# Designing a minibinder against a plant CNH domain protein

How do you hold on to a protein surface that is part exposed backbone, part grease and part charge? This site is built mostly from β-strands, with hydrophobic side chains lying close to acidic and basic ones. A binder has to cover the greasy parts while giving the polar groups something in return for the water they lose.

The target is a CNH domain-containing protein from flowering plants (Mesangiospermae), and the sequence here may be just one domain of it.

Target sequence: MVHSAYDSFELLTDSPSKIESIESYGSKILLGCSDGSLRIYAPSQPPPLSQPDELRKEPYALERCVSGFAKKPLISMQVVESRELLLSLSESIALHRLPNFEAVAVITKAKGAHVFCWDEERGFLCFARQKRVCIFRHEGNSFL

The starting design is a 73-residue minibinder: MREQTFLVEVDGENLEVTVLSDNFDLDDAEAIRRLGRLLFDIIEEDVRRHGKPPVRMRVTVRGGELFVEAEFA

A model of the two together, with the target as the first chain:
């Protein structure tokens, strides 16, 4: 029997695109792919409380694939649970409303960024591009 | 100890930041998040006390602690 969190990632049988980023959302795992697709995996068949699960084979199954989620590779992602948002970095930073992954906004100032992070405690977004760092607290509608 | 100087834009205000640390990396999301927290804390305090934000900062990291020197216009 194979038990894993990260290490079992390569046991997924239907990963046709290179995986660039991983994020968790509740019990689900989100994979950002090099073709710009988002793949959403959910726990497969939760075991009954009274049943031993010594022979579990596949802890996760593909629930949904959103092809065309981005035009470029999804190089990083962050779920902001307090706001029910997914932030994703591809060509720029895009915001999607959870749980349905509905597009909300694109942060055009972040175009070309190679790294970003949302700080939950202070409520700011930071990203870096070359040797420049931009740090923004909420600006009305831009960061919701 | 390494010294790195870069431009930081905080809510539209530009400042020059110099970090003296062996392990600070602009490609690391956690590093820029920690920088953001530090800068917001300092700017809020400096605006409260001096009525203006700093224009330059030197940040030294020693033993996991941060030491900051700020310069004002």
């Amino acid at each position: 029997m194979v038990h894993s969190a990260y290490d079992s990632f390569e046991l997924l049988t239907d990963s046709p695109s290179k995986i660039e980023s991983i994020e968790s959302y509740g019990s689900k795992i989100l994979l950002g792919c090099s073709d710009g697709s988002l793949r959403i995996y959910a726990p497969s068949q939760p075991p009954p409380l009274s049943q031993p699960d010594e022979l579990r084979k596949e802890p996760y199954a593909l629930e949904r694939c959103v092809s065309g989620f981005a035009k470029k590779p999804l190089i990083s992602m962050q779920v902001v649970e307090s706001r029910e948002l997914l932030l994703s970095l591809s060509e720029s930073i895009a915001l999607h409303r959870l749980p349905n992954f509905e597009a909300v906004a694109v942060i055009t100032k972040a175009k070309g960024a190679h790294v970003f992070c949302w700080d939950e405690e202070r409520g700011f977004l930071c990203f870096a591009r070359q040797k420049r760092v931009c740090i923004f607290r909420h600006e009305g509608n831009s960061f919701l | 100890m390494r010294e790195q100087t870069f431009l930081v834009e905080v809510d539209g205000e530009n400042l020059e930041v110099t970090v003296l640390s062996d392990n600070f990396d602009l490609d690391d999301a956690e590093a820029i998040r920690r920088l953001g927290r530090l800068l917001f804390d300092i700017i809020e305090e400096d605006v409260r006390r001096h009525g203006k934000p700093p224009v330059r900062m030197r940040v030294t990291v020693r033993g996991g602690e941060l030491f900051v020197e700020a310069e004002f216009a």

Every structure and every change in binding described here is computed, and none is measured. The binder pairs its first strand with a target strand around Val133 and Ile135, and lays its first helix across the neighboring surface. Each trial mutates the best design so far, initially the starting design. Mutated residues always belong to the binder, and the partners they touch belong to the target.

## Trial 1: Val8Met and Arg37Gln

Val8, in the first strand, rests against the target's Val133 and Ile135. Arg37, in the helix, touches Phe124 and forms salt bridges with Asp119 and Glu121, close to the like-charged Arg122. Do these mutations leave binding better or worse?

Result: Worse, by prediction, and neither is kept. No reliable binding pose emerges. Glutamine cannot make arginine's salt bridges and methionine needs more room than valine, but this pair cannot separate the two effects.

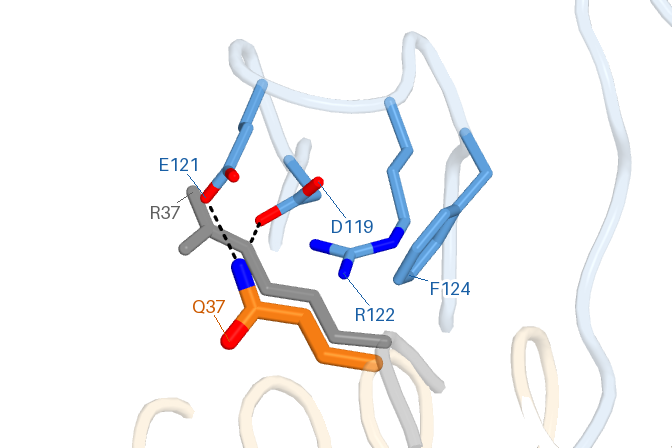
Arg37Gln beside target Asp119, Glu121, Arg122 and Phe124, with the old side chain gray, the new one orange and target residues blue. Here and below, any dashes link polar atoms that lie close in one sampled model; some don't hold up in repeat predictions, and the text doesn't count them.

## Trial 2: Val8Met

Here only Val8 changes, at its contact with the target's Val133 and Ile135. Should Val8Met go into affinity maturation?

Result: No; it is predicted to undermine binding. The pose is again uncertain, so this mutation is harmful without Arg37Gln. Valine is compact and favors strands, and the longer methionine may fit poorly here.

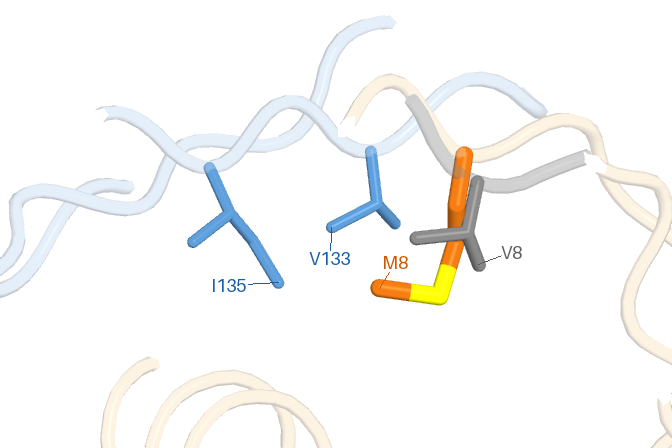
Val8Met with target Val133 and Ile135.

## Trial 3: Arg33Lys and Glu44Arg

On the helix, Arg33 lies against target Cys117 and forms a salt bridge with Asp119, while Glu44 only grazes Arg137. Would this variant bind less well than the best design so far?

Result: Yes, less well in the prediction, so it is dropped. Lys33 keeps the Cys117 contact but loses the salt bridge, and Arg44 finds no lasting partner. The binder's Arg37 also lets go of Glu121. Lost charge pairs may contribute, as may an added positive charge near the target's arginines.

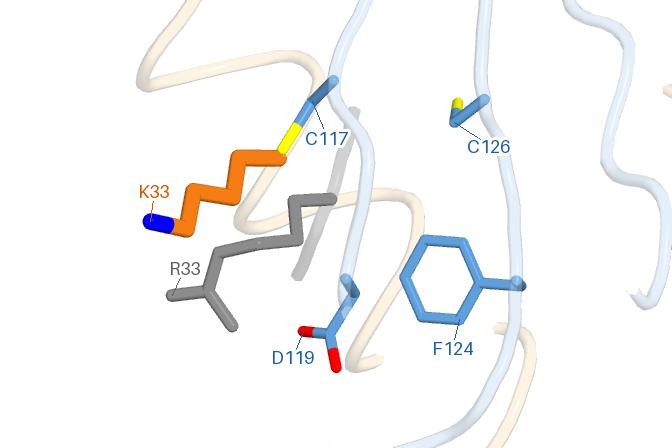
Arg33Lys with target Cys117, Asp119, Phe124 and Cys126.

## Trial 4: Glu44Met

Glu44, at the fringe of target Arg137, now changes alone. Is Glu44Met a gain, a loss or neutral?

Result: A predicted loss, and Glu44 stays. Methionine also just brushes Arg137, while contacts shuffle elsewhere, including a lost hydrogen bond from the binder's Asp11 to the Arg137 backbone. A negative charge probably helps in this basic neighborhood even without close contact.

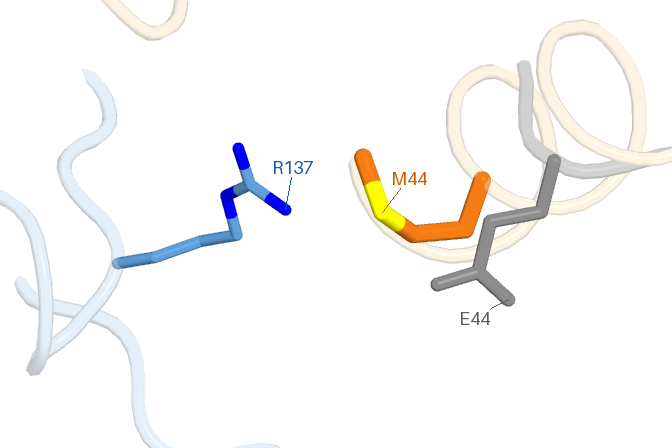
Glu44Met beside target Arg137.

## Trial 5: Asp27Thr and Phe40Lys

Asp27, in a loop, hydrogen-bonds to target His114. Phe40, in the helix, covers Phe124, Ile135 and Arg137. Good idea or bad idea for binding?

Result: Neither, really. Predicted binding holds steady, and the pair is not adopted. Thr27 touches His114 without the hydrogen bond. Lys40 still reaches Phe124 and Ile135, though its charge sits near Arg137. Lysine's hydrocarbon stem may stand in for the ring, or the two mutations may offset each other.

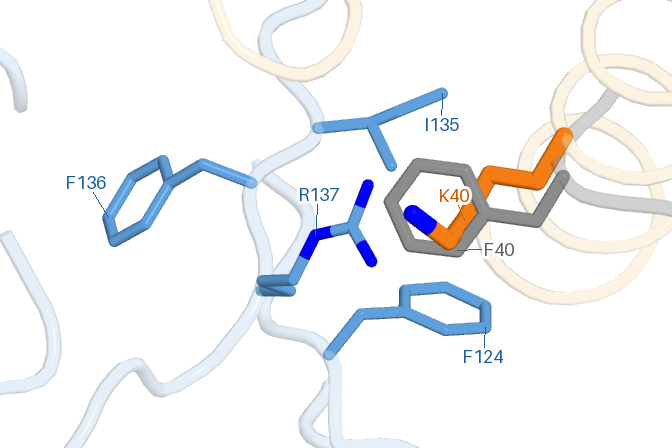
Phe40Lys with target Phe124, Ile135, Phe136 and Arg137.

## Trial 6: Val8Ile and Glu44Gln

Val8 sits against the target's Val133 and Ile135, and Glu44 is at the edge of Arg137. How would you describe the impact of these mutations?

Result: Strongly negative, the prediction says, and both are discarded. No trustworthy pose remains. Isoleucine adds just one carbon and glutamine removes a charge. Tight space at position 8 and a preference for acid at 44 would fit the earlier trials, but the blame cannot be divided.

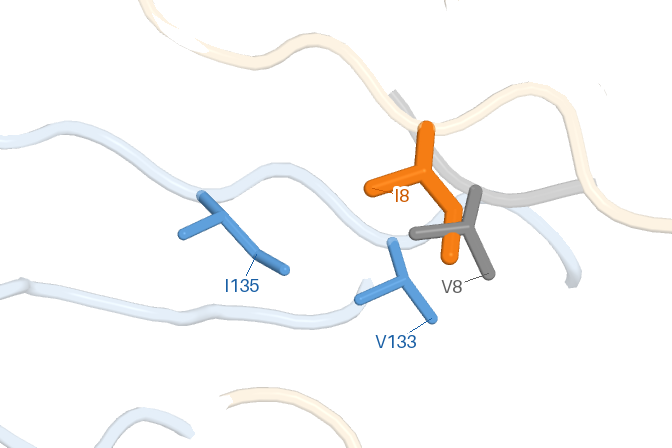
Val8Ile with target Val133 and Ile135.

## Trial 7: Ala29Pro and Ile32Ala

Early in the helix, Ala29 skims target Val115, Phe116 and Cys117, while Ile32 nestles against Val115, Cys126 and Phe127. Does the pair leave binding better or worse?

Result: Worse, as computed, so neither goes forward. The model cannot place the binder with confidence. Alanine removes most of a hydrophobic side chain, and proline constrains the backbone; either could be responsible.

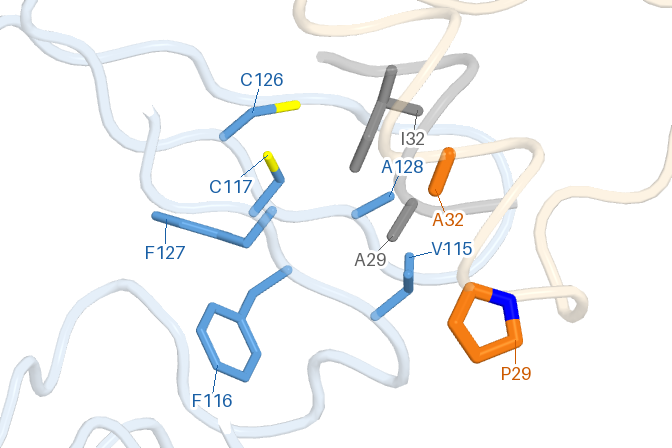
Ile32Ala and Ala29Pro with target Val115, Phe116, Cys117, Cys126, Phe127 and Ala128.

## Trial 8: Leu7Ala and Glu9Lys

Leu7 makes a backbone hydrogen bond with target Val133. Glu9 pairs its backbone with Val133 and Ile135, touches Cys134 and forms a salt bridge with Lys109. Should these mutations go into affinity maturation?

Result: No; they are expected to weaken binding, and the pose becomes unreliable. Lys9 would put a positive charge near the target's Lys109, and alanine favors strands less than leucine does. Both are plausible costs.

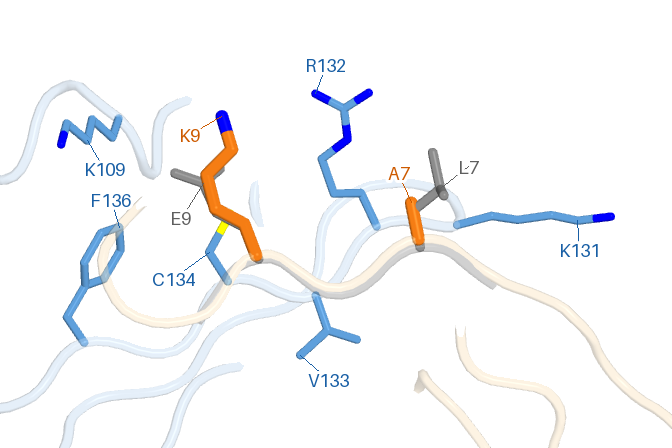
Glu9Lys and Leu7Ala with target Lys109, Lys131, Arg132, Val133, Cys134 and Phe136.

## Trial 9: Glu9Lys and Ala29Ile

Glu9, the partner of target Lys109, now changes along with Ala29, which lightly touches Val115, Phe116 and Cys117. Would this variant bind less well?

Result: Yes, it is predicted to, and it is set aside. There is no dependable pose to inspect. Two losses containing Glu9Lys cast suspicion on the charge reversal, although neither isolates it and Ile29 could itself be too bulky.

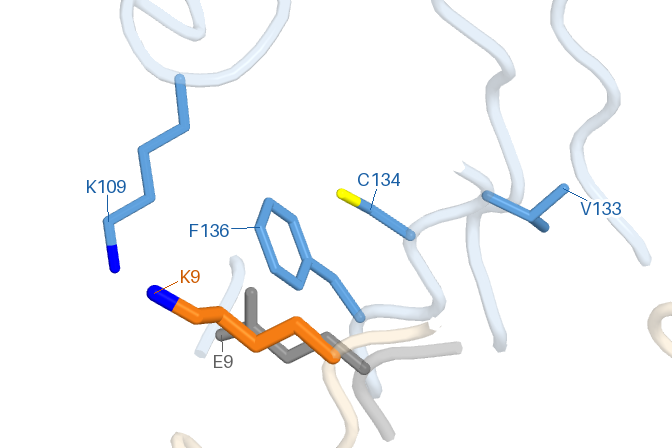
Glu9Lys with target Lys109, Val133, Cys134 and Phe136.

## Trial 10: Asp41Ala

Asp41 forms a salt bridge from the helix to target Arg122. Is replacing it with alanine a gain, a loss or neutral?

Result: A computed loss, so Asp41 stays. The binder no longer settles into a clear pose. Alanine suits helices well, which points to the missing charge pair as the likely cause.

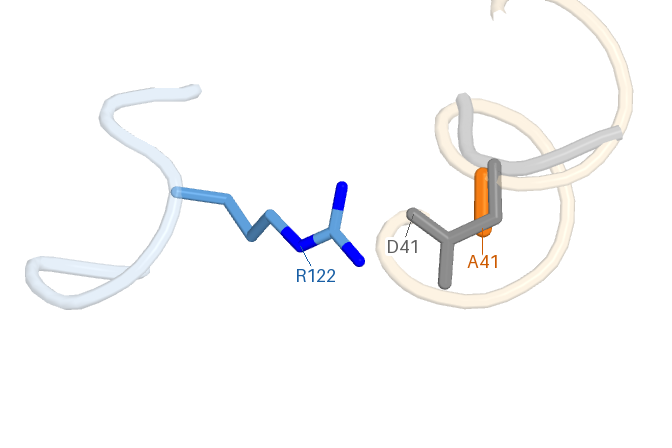
Asp41Ala beside target Arg122.

## Trial 11: Phe40Leu

Phe40 lays its ring against the target's Phe124, Ile135 and Arg137. Is leucine a good idea or a bad one?

Result: A good idea; predicted affinity rises, and this becomes the best design so far. Leu40 keeps all three contacts and adds Arg122. A smaller, helix-friendly hydrophobic side chain probably fits more comfortably between the greasy patch and the flanking arginines.

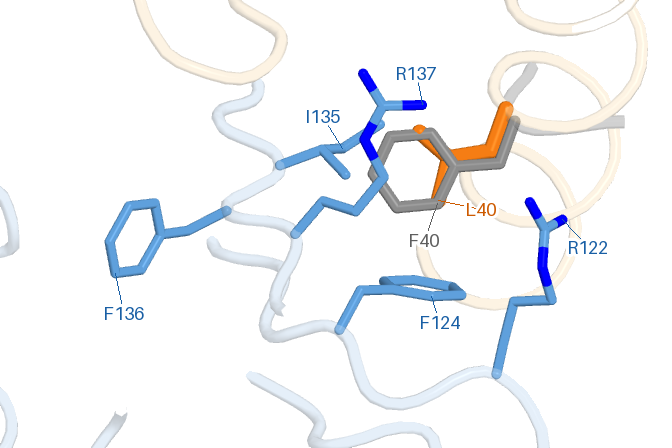
Phe40Leu with target Arg122, Phe124, Ile135, Phe136 and Arg137.

## Trial 12: Gly36Ala and Arg37Asn

Gly36 hardly reaches target Phe124 and Ile135. Arg37 touches Phe124 and holds salt bridges with Asp119 and Glu121. What is the impact of changing both?

Result: Positive, most likely, according to the prediction, and both are carried forward. Ala36 now presses its methyl group against Phe124 and Ile135. Asn37 keeps Phe124 and trades the salt bridges for hydrogen bonds to Asp119 and Arg122. Filling a small gap, steadying the helix and removing a positive charge near Arg122 could all help, so the credit belongs to the pair.

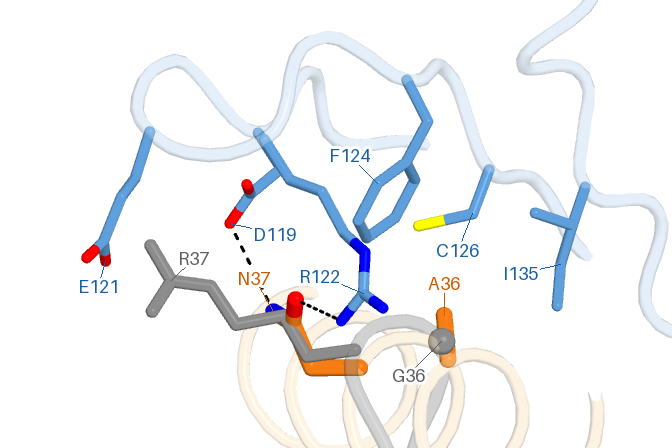
Arg37Asn and Gly36Ala with target Asp119, Glu121, Arg122, Phe124, Cys126 and Ile135.

## Trial 13: Asp27Glu and Thr60Val

Asp27 touches and hydrogen-bonds to target His114. Thr60, in the third strand, has no consistent contact with the target. Do these mutations leave binding better or worse?

Result: Better, by prediction, and both join the best design so far. Glu27 touches His114 without the hydrogen bond, and Val60 remains off the interface, so the contacts do not explain the gain. Valine might stabilize the binder's own sheet, but neither mutation is tested alone.

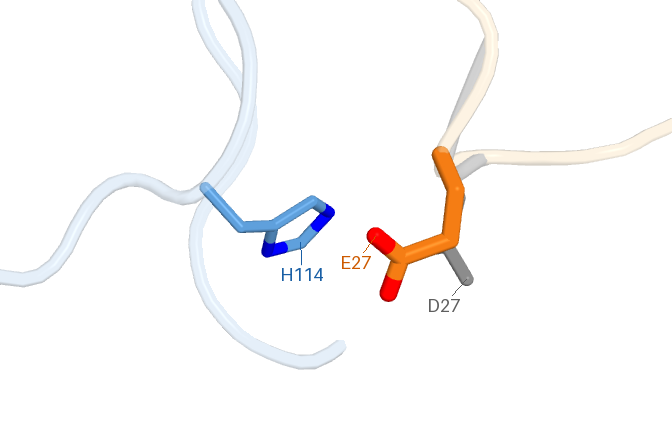
Asp27Glu beside target His114.

## Trial 14: Phe6Ser and Leu7Phe

In the best design so far, Phe6 leans on target Lys131 and Val133. Leu7 makes backbone hydrogen bonds with both and touches Arg132. Should this pair go into affinity maturation?

Result: No; it is predicted to undermine binding severely. Ser6 hydrogen-bonds to the Lys131 backbone but loses the ring's packing, and Phe7 keeps only the backbone link to Val133. Together they appear to loosen this end of the strand pairing.

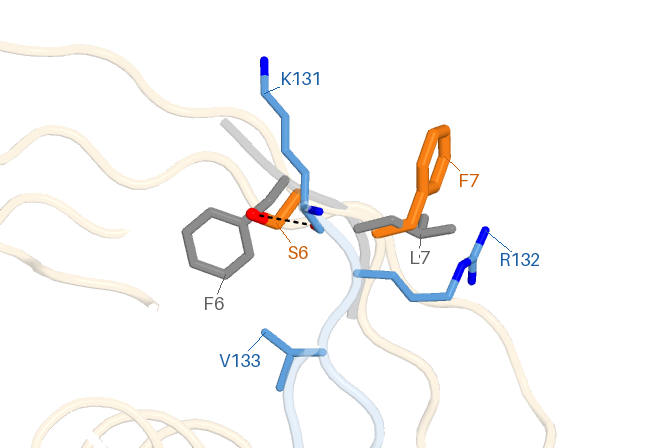
Leu7Phe and Phe6Ser with target Lys131, Arg132 and Val133.

## Trial 15: Leu40Met and Glu44Gln

Leu40 contacts the target's Arg122, Phe124, Ile135 and Arg137. By this stage, Glu44 forms salt bridges with both arginines. Would the variant bind less well?

Result: Yes, the model expects weaker binding, and neither mutation is kept. Met40 loses Arg122, and Gln44 has no stable partner. The lost salt bridges are a reasonable suspect, given Glu44Met, though Leu40Met may share the cost.

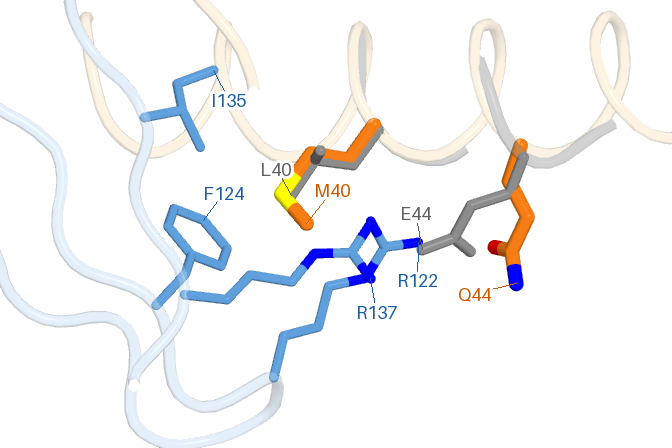
Leu40Met and Glu44Gln with target Arg122, Phe124, Ile135 and Arg137.

## Trial 16: Leu7Gly and Ala29Arg

Leu7 pairs with the target backbone at Lys131 and Val133 and rests against Arg132. Ala29 only skims Val115, Phe116 and Cys117. Gain, loss or neutral?

Result: A predicted loss, so both are dropped. Arg29 touches Cys117 and adds hydrogen bonds to Ser76 and the backbones of Met77 and Phe116. Gly7 keeps its backbone bonds but loses Arg132. Glycine's flexibility may cost more than the new bonds return, or arginine may be expensive to bury.

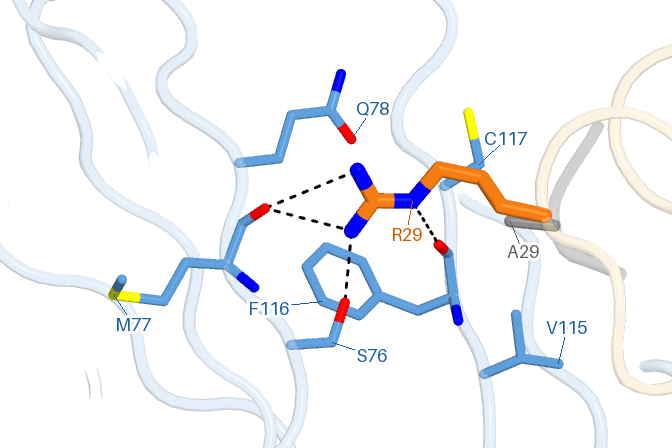
Ala29Arg with target Ser76, Met77, Gln78, Val115, Phe116 and Cys117.

## Trial 17: Asn37Lys

Asn37 now hydrogen-bonds to target Arg122 through both its side chain and its backbone, and touches Phe124. Is lysine a good idea or a bad one?

Result: A bad idea; predicted binding drops, and Asn37 stays. Lys37 touches Arg122 and Phe124 but loses the hydrogen bonds, and the binder's Leu40 parts from Arg122. Lysine probably brings back a positive charge beside Arg122 without recovering the original arginine's salt bridges.

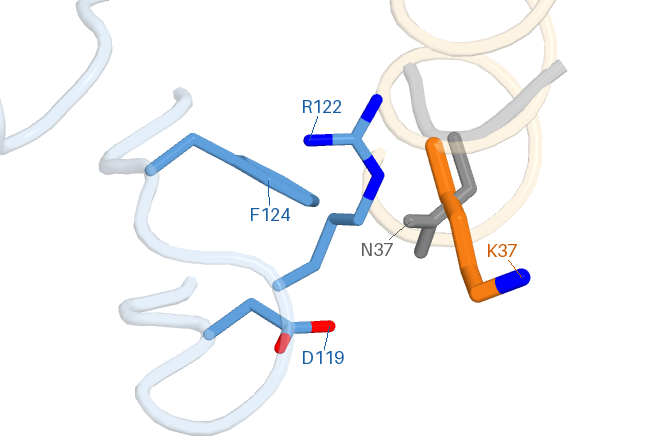
Asn37Lys with target Asp119, Arg122 and Phe124.

## Trial 18: Glu9Tyr

Glu9 now forms salt bridges with target Lys109 and Arg132, touches Cys134 and pairs its backbone with Val133 and Ile135. How would you describe the impact of tyrosine?

Result: Negligible, most likely, in the prediction, and Glu9 is retained. The pose shifts, however, leaving Tyr9 without a regular partner. The binder's Phe6 loses its contacts, while its Leu15 pairs with target Ile135 and its Asn14 meets Phe136 and Arg137. The similar outcome seems to reflect a different way of docking, so it says little about tyrosine in the original pose.

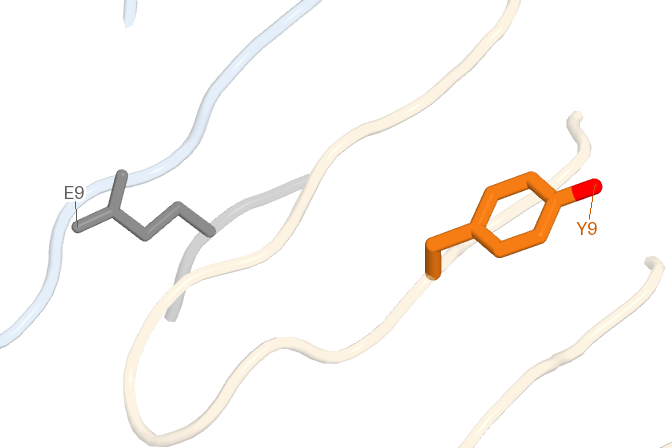
Glu9Tyr, with the old binder laid onto the new pose and no target residue near enough to draw.

## The best design overall

The design from trial 13 is the overall best, carrying Asp27Glu, Gly36Ala, Arg37Asn, Phe40Leu and Thr60Val. It is predicted to bind far better than the start, with a confidently modelled interface.

Final sequence: MREQTFLVEVDGENLEVTVLSDNFDLEDAEAIRRLANLLLDIIEEDVRRHGKPPVRMRVVVRGGELFVEAEFA

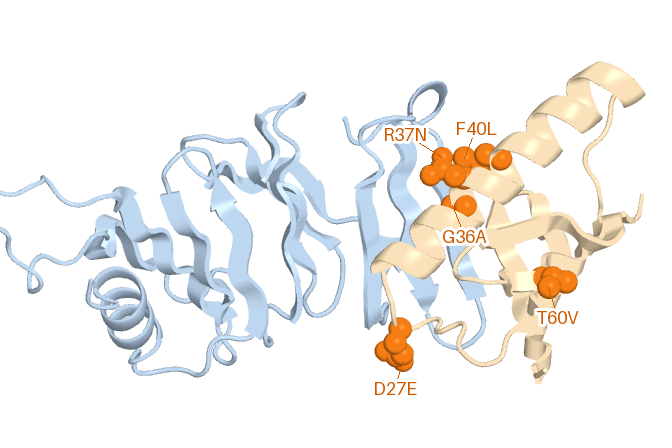
The final complex, with the target pale blue, the binder pale orange and side chains that differ from the start as orange spheres.

## What this target wants from a binder

The predictions favor a strand, binder residues 6 to 11, paired with the target backbone from Lys131 to Arg137. The best version has an aromatic ring at 6, leucine at 7, compact valine at 8, and acids at 9 and 11 facing the target's basic side chains.

On the helix, they favor modest hydrophobic side chains: Ile32 against target Cys126, with Ala36 and Leu40 over Phe124 and Ile135. Around these sit polar partners, with Arg33 for target Asp119, neutral Asn37 for Arg122, and acidic Asp41 and Glu44 for the arginine-rich edge. In the loop, Glu27 meets target His114.

The single mutations argue against methionine at 8, lysine at 37 and removing the acid at 41 or 44. Paired mutations suggest, less firmly, avoiding lysine at 9, replacing Ala29, or shrinking 6, 7 or 32. Extra hydrogen bonds do not guarantee a predicted gain, and close fit with well-matched charges appears to matter more.